Nanobody design against endoribonuclease YbeY

The target was endoribonuclease YbeY from unclassified Elusimicrobiota.

Target sequence: MGEGAPLRVKFSVNVVFKADPGPAPKRKSALLARAVRKALPRARGEVNLVFVGGPEIIRLNKSFLGKSHRTDVIAFNYQACPDPASDKPHSGFLRPCGPHAASTGGRSKGWSSPFGDIFVCLPQARRQARELGHPLDRELLLLALHGALHLAGMDDDTAARRAAMHRKAEKLADGL

Starting nanobody, numbered sequentially along the chain: EVQLVESGGGLVQAGGSLRLSCVASGITLSNNFLAWYRQPPGNERDWVATILDSFTRYADSVKGRFTVSRDNAKNTLYLQMNSLEPEDTATYYCWDLSNKIWGQGTLVTVSS

Co-folded model of the target and the binder:
């Protein structure tokens, strides 16, 4: 029983630019954070949304996926236990380690525990924005939402699931 | 023939320190996504720390007390644990996401 009000576990999103996206995306950091929070309405703790250069994301992609192909977004959920039997890309989600990992377990020691991190590849985002004919800051928003939806437990390992995730990401982006 | 081998665990008094090592053979650890997990007795594995390229992240329960690092020349991942508490008692595992392998674990017991 605390004398001051105990800190209620909140969900915070920190936007970190490890590569320079230019001034327009930087001015929209609050919007990016709000988008991730909207995609993760039940999450607690914190998420870093990190924008990185190509060499970093290629190394991350090799580490996560065992592939040499480019990727635009990778997410890691720290609340989940890695499953060595799974050969799925770590494109957004690991299973929880067991029945207490999600909502109860070591919660008393994790009031602001990291929930996950989202890494977005800026060079790939620039290419995709040009190909799709929309501004870079729109593309970054959509990729951040894709990462967040992976953290929320959505998969995109089939064409149908990929389309559903994309539709949800666009709907969330439009409602901001 | 890829292996991760943890060492450095043992019995330590509360407030003490230990340094855990995870030595890899058959693979190179540089640039890999590496993490430490721990499994308290009777519980599931909990994430402790991650090191990836230039990024490190720590569970709040260990932040400021534990430091993860990597020595590429020795192909070894480290976990420096300071100000140990009885709640840190667990088997500690290193995890290499790139190769999807766990080490066999090293037991840390922190006595009151």

All structures and binding effects described here were predicted by computation, and none was measured in a laboratory.

Round 1. The first changes to the binder were W95I/K100Q, both in CDR3. W95 had packed against target P82, while K100 only grazed target P84, D87 and K88. Predicted binding was essentially unchanged, so the starting design remained the current lead. In a shifted pose, I95 had no stable partner, Q100 lay against target H90, and the binder's hydrogen bonds to target S63 disappeared. Either these contacts mattered little at this stage or gains offset losses.

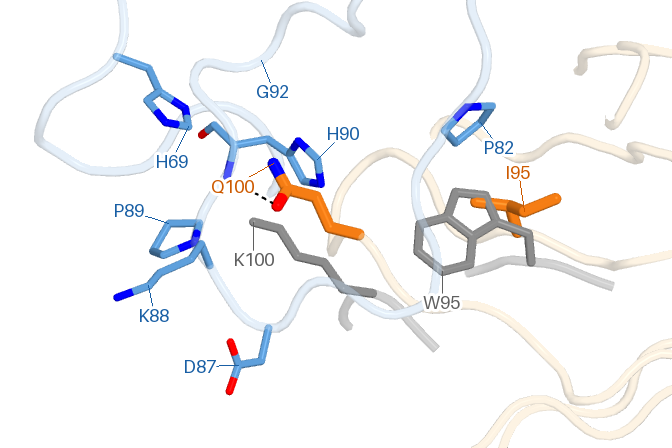
W95I/K100Q near target P82, D87, K88 and H90, with old side chains in gray, new ones in orange and target residues in blue. Throughout, dashed lines are the polar contacts of just the one model drawn; the discussion ignores those that don't recur across predictions.

Round 2. F33K/Y58W altered CDR1 and CDR2. F33 had rested on the target's aromatic F64 and F76, and Y58 had brushed target P114. The variant ranked worse and was dropped. It could not be placed reliably on the target. A charged lysine against phenylalanine rings is a plausible cause, although the bulkier W58 may have contributed.

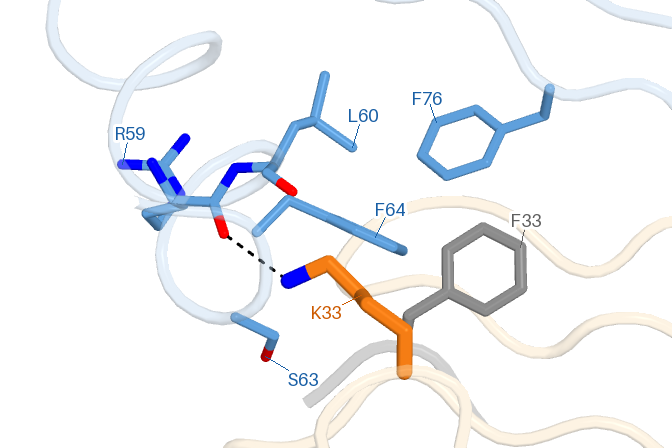
F33K with target L60, S63, F64 and F76.

Round 3. D53Y/L97V replaced a CDR2 aspartate that formed a salt bridge with target R59 and a CDR3 leucine that touched target F64. It ranked about level with the current lead, which was retained. Y53 hydrogen-bonded to target R59 and packed on target E56, while V97 still reached F64. Each new residue appeared to cover much of its predecessor's role.

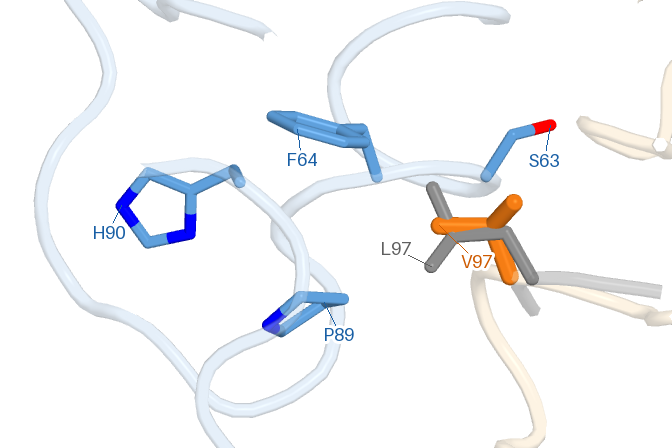
L97V beside target S63 and F64.

Round 4. In F55I/S98D, the CDR2 change removed a ring lying against target K18 and F119, and the CDR3 change removed a serine hydrogen-bonded to the backbone of target S63. Predicted binding was reduced, and neither change was kept. No dependable pose emerged. Isoleucine may have fitted poorly in place of a flat ring, or the new charge at 98 may have been unwelcome.

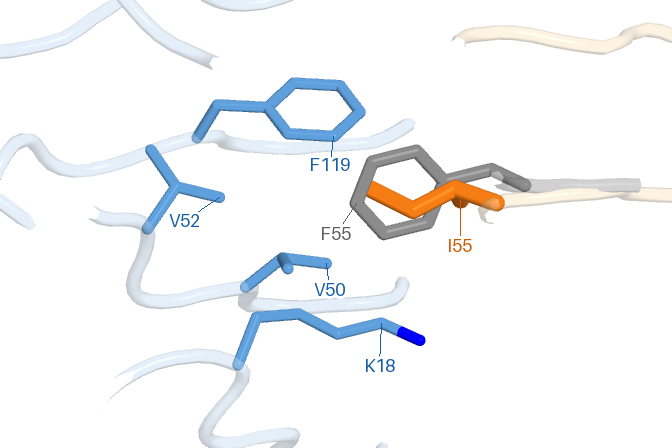
F55I with target K18, V50, V52 and F119.

Round 5. Both changes in L52Q/R57N fell in CDR2. L52 had contacted target L60, and R57 had formed salt bridges with target E46 and D117 while packing on target Y78 and P114. The variant scored far below the current lead and was discarded. Its placement was uncertain, but asparagine has neither the charge nor the reach of arginine, and glutamine made a hydrophobic contact polar. Both could have been costly.

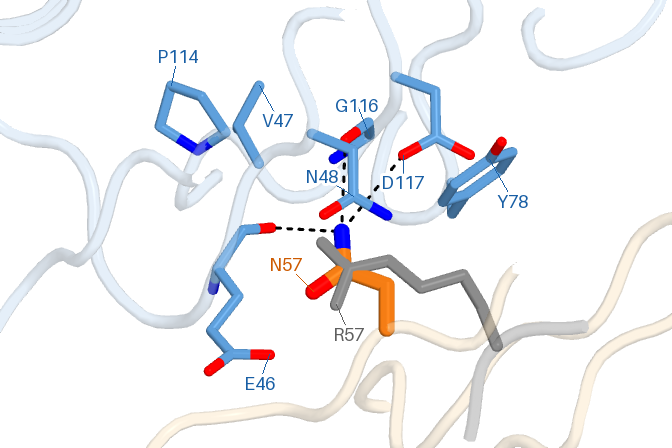
R57N among target E46, Y78, P114 and D117.

Round 6. F55L/R57N exchanged the ring against target K18 and F119 together with the arginine paired with target E46 and D117. This combination ranked worse, leaving the current lead in place. Again the model offered no trustworthy pose. The recurrence of R57N suggested that its salt bridges mattered, though it was never tested alone and position 55 had also lost its aromatic ring.

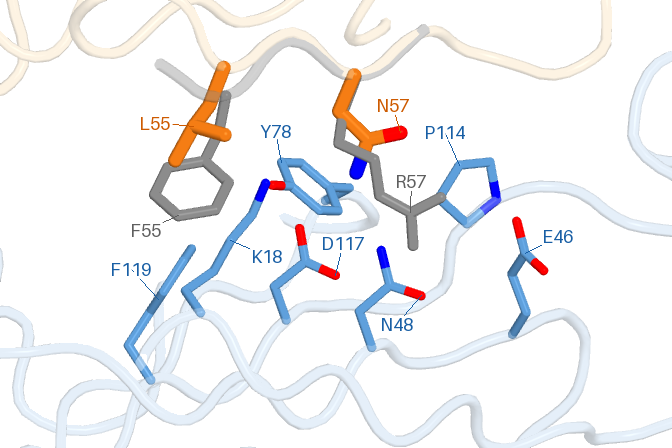
F55L/R57N laid onto the earlier design's pose, with target K18, E46, D117 and F119.

Round 7. Next came N31G/F55Y. N31, in CDR1, had packed on target R59 and used its backbone to hydrogen-bond to target S63, while F55 lay against target K18 and F119. Predicted binding improved, and this variant became the current lead. Y55 kept the ring's contacts, added target V50, and hydrogen-bonded to target N48 and D117. G31 scarcely touched R59. The pose shifted, bringing binder F33 and L52 onto target F119. Tyrosine probably suited this stretch of target strands because it offers a ring to the nonpolar residues and a hydroxyl to their polar neighbors, though the glycine may also have helped the binder settle.

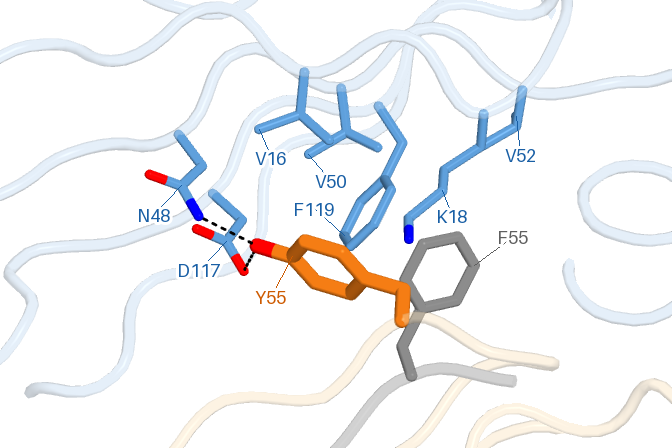
F55Y with target K18, N48, V50, D117 and F119.

Round 8. L97K/S98L changed adjacent CDR3 residues. L97 now sat on target F64 and F76, and the backbone of S98 hydrogen-bonded to target S63. The pair scored above the current lead and was carried forward. With another shift in pose, K97 lay along target I74 and F76 and hydrogen-bonded to the backbone of target A75. L98 covered L60 and F64 on the target helix, and binder F33 gained target I74. The changes may have worked together, with leucine taking over the hydrophobic contact at F64 while lysine packed with its carbon chain and offered its amine to a backbone carbonyl.

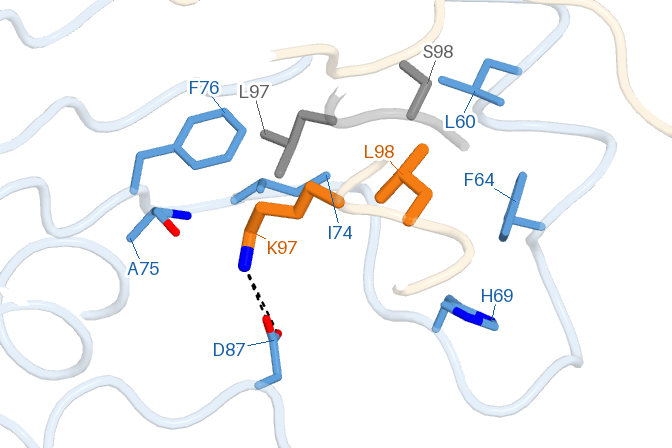
L97K/S98L with target L60, F64, I74, A75 and F76.

Round 9. T50K/D53E modified CDR2, where T50 packed against target F76 and Y78, and D53 touched target I57 close to the like-charged target E56. The result ranked far worse and was set aside. No pose was convincing. A long, charged lysine may not have fitted against the aromatic pair, and glutamate could have brought the negative charge nearer to E56.

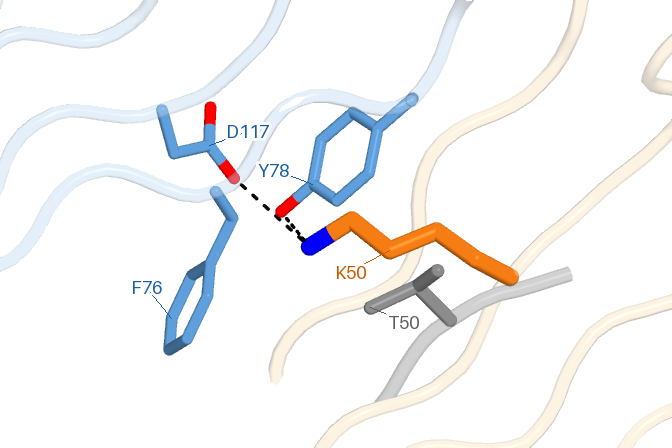
T50K next to target F76, Y78 and D117.

Round 10. L98D/K100D put aspartates into CDR3, replacing the leucine on target L60 and F64 and the lysine against target D87. Predicted binding fell sharply, and the current lead stood. D98 still touched target L60 and made a backbone hydrogen bond to target S63, but it lost F64. D100 had no lasting contact. As the pose moved, binder K97 also lost target I74 and A75. Negative charge seemed poorly matched both to the hydrophobic helix face and to the loop bearing D87.

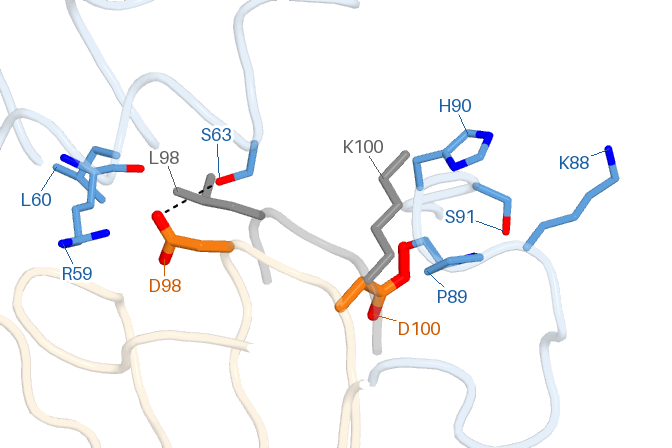
L98D/K100D near target L60, S63, K88 and H90.

Round 11. T50V/K97R replaced the threonine against target F76 and Y78 and the lysine that packed on target I74 and F76 and bonded to the A75 backbone. It scored far below the current lead and was not kept. V50 retained only Y78. R97 lay on target F64 and F76 without the backbone bond, and both it and binder F33 were out of contact with target I74. Although both changes were conservative, the site may have required lysine's smaller tip, threonine's hydroxyl, or both.

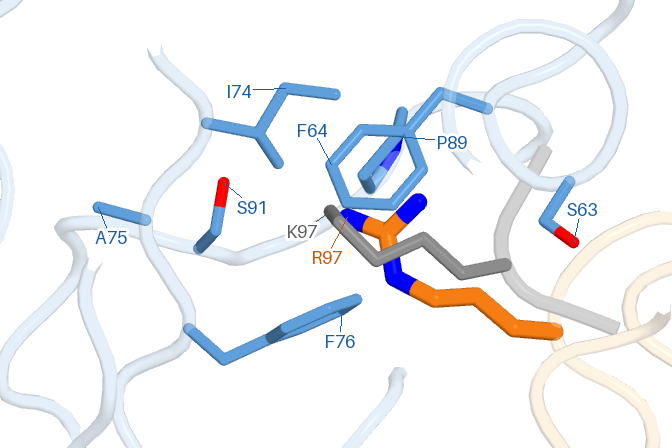
K97R with target F64, I74, A75 and F76.

Round 12. F33L/K100R changed the CDR1 ring packed on target I74, F76 and F119 and the CDR3 lysine touching target D87. This design ranked better and took over as the current lead. L33 kept F76 and F119, while R100 formed a salt bridge with D87 and packed on target P84 and S86. Binder W95 gained target F76 and P84, and binder S54 hydrogen-bonded to target K18, although binder D60 lost hydrogen bonds to the target's S112 and S113 backbone. Arginine probably engaged the acidic loop more fully, and the smaller leucine may have let its neighbors close in. Their separate contributions were not resolved.

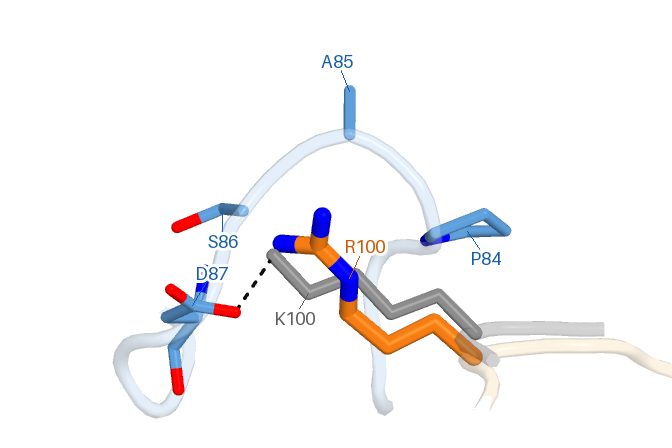
K100R with target P84, A85, S86 and D87.

Round 13. G31M/L52I altered a glycine that just reached target L60 and a leucine packed on target F119. Predicted binding was greatly reduced, so both changes were dropped. M31 made only glancing contact with target R59, L60 and S63. I52 kept F119, but binder L33 lost it, binder Y37 lost target F76, and binder S54 lost its bond to target K18. Added bulk at 31 or branching near the backbone at 52 may have disturbed the surrounding fit.

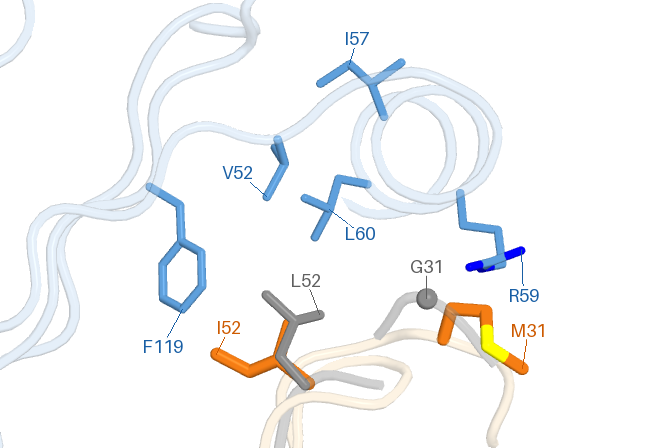
G31M/L52I with target R59, L60 and F119.

Round 14. In Y55W/N99M, the outgoing tyrosine had hydrogen-bonded to target N48 and D117 and packed on target V50 and F119. The CDR3 asparagine had hydrogen-bonded to target K67. The variant ranked far worse and was not adopted. W55 reached target V16 and still bonded to D117, but no longer to N48, and M99 found no steady partner. Binder L33 lost target F119, binder A35 lost target F76, and binder T50 lost a hydrogen bond to target Y78. The larger ring may have displaced its neighbors, with the missing K67 bond a possible further cost.

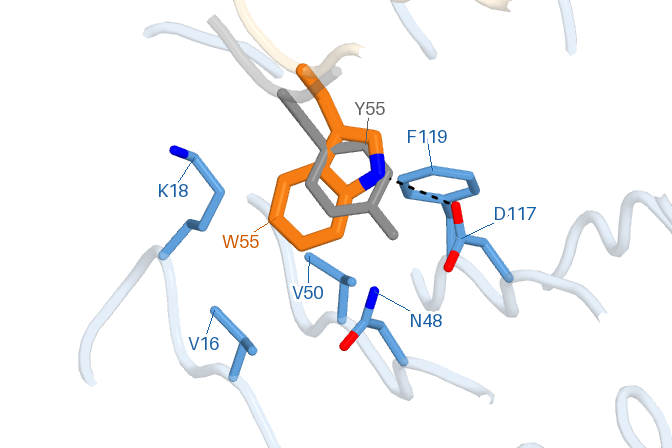
Y55W with target V16, N48, V50, D117 and F119.

Round 15. N32D/Y55W paired the same replacement of the tyrosine at target N48 and D117 with a change to a CDR1 residue that had no regular target contact. Once more the variant scored far below the current lead, which stayed. D32 also made no stable contact, and W55 sat much as before. Binder A35 and T50 lost target F76, and the bond from T50 to target Y78 again disappeared. Similar losses with different accompanying changes pointed to tryptophan as the likely cause.

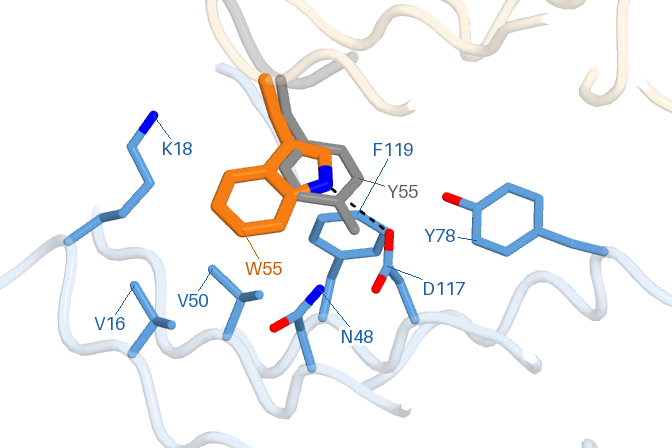
Y55W with target N48, Y78, D117 and F119.

Round 16. R57K/Y58P changed the arginine that formed salt bridges with target E46 and D117 and its CDR2 neighbor, which lightly touched target P114. Predicted binding was about the same, and the current lead was kept. The binder took a different pose, however, with K57 against target N14 and P58 making no consistent contact. The tie therefore did not show that lysine could replace arginine at the original site, and the contacts did not explain it.

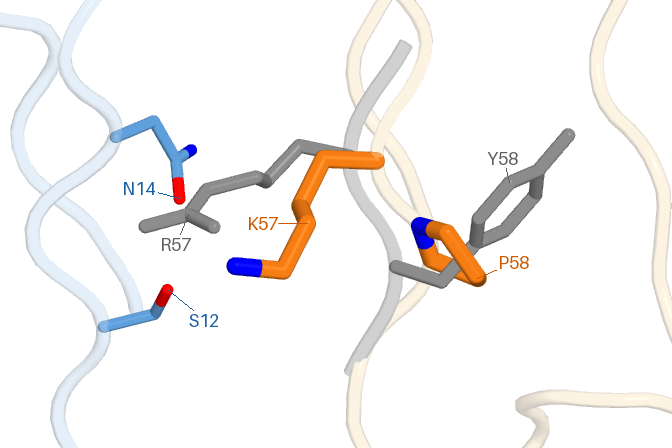
R57K/Y58P with target S12 and N14, with the old binder laid onto the new pose.

Round 17. Y55Q/K97L replaced the tyrosine bonded to target N48 and D117 and the lysine bonded to the backbone of target A75. It ranked far worse and was discarded. The complex had no reliable pose. Glutamine can hydrogen-bond but has no ring to lay on target V50 and F119, while leucine can pack but has no side-chain donor for A75. Each probably supplied only part of what its site favored.

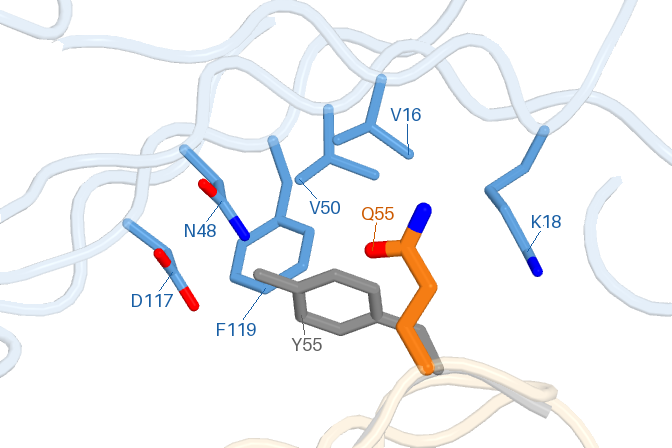
Y55Q laid onto the earlier design's pose, with target N48, V50, D117 and F119.

The best design overall came from round 12 and carried N31G/F33L/F55Y/L97K/S98L/K100R. It ranked far better than the starting nanobody, and its interface was predicted with confidence.

Final sequence: EVQLVESGGGLVQAGGSLRLSCVASGITLSGNLLAWYRQPPGNERDWVATILDSYTRYADSVKGRFTVSRDNAKNTLYLQMNSLEPEDTATYYCWDKLNRIWGQGTLVTVSS

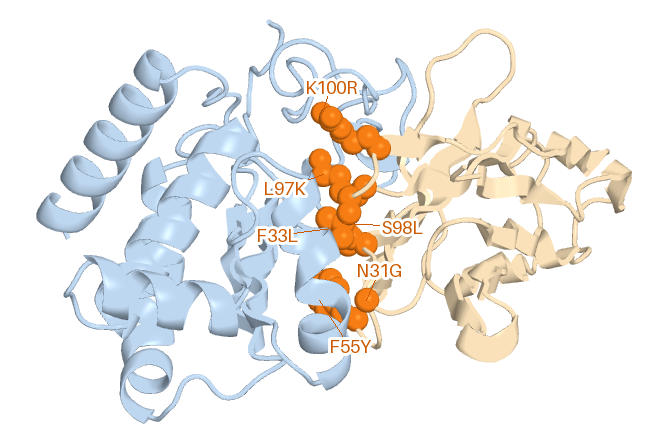
The whole final complex, with the target in pale blue, the binder in pale orange and the side chains that differ from the start as orange spheres.

Because changes were always made in pairs, the preferences at single positions are inferences. The predictions favored a binder that covers the hydrophobic surface around target F76 and F119, using L33, A35, Y37, L52 and W95, with the small, hydroxyl-bearing T50 against target F76 and Y78. At the polar edge of that surface, they favored tyrosine at binder position 55, to pack on target V50 and F119 and bond to N48 and D117, and arginine at 57, to pair with target E46 and D117. Glycine at 31 accompanied this arrangement.

In CDR3, the predictions favored lysine at 97 for target I74, F76 and the A75 backbone, leucine at 98 for target F64 and I74, and arginine at 100 for target D87. Binder N99 bonded to target K67, and the framework added W102 on target P82 and P84 and W47 on target Y78 and P114.

The predictions argued against lysine at binder positions 33 or 50, aspartate at 98 or 100, asparagine at 57, and either tryptophan or a nonaromatic residue at 55. Even the close substitutions T50V, L52I and K97R appeared only in variants that ranked far worse, suggesting that this target is sensitive to side-chain shape and hydrogen-bond placement as well as to charge and hydrophobicity.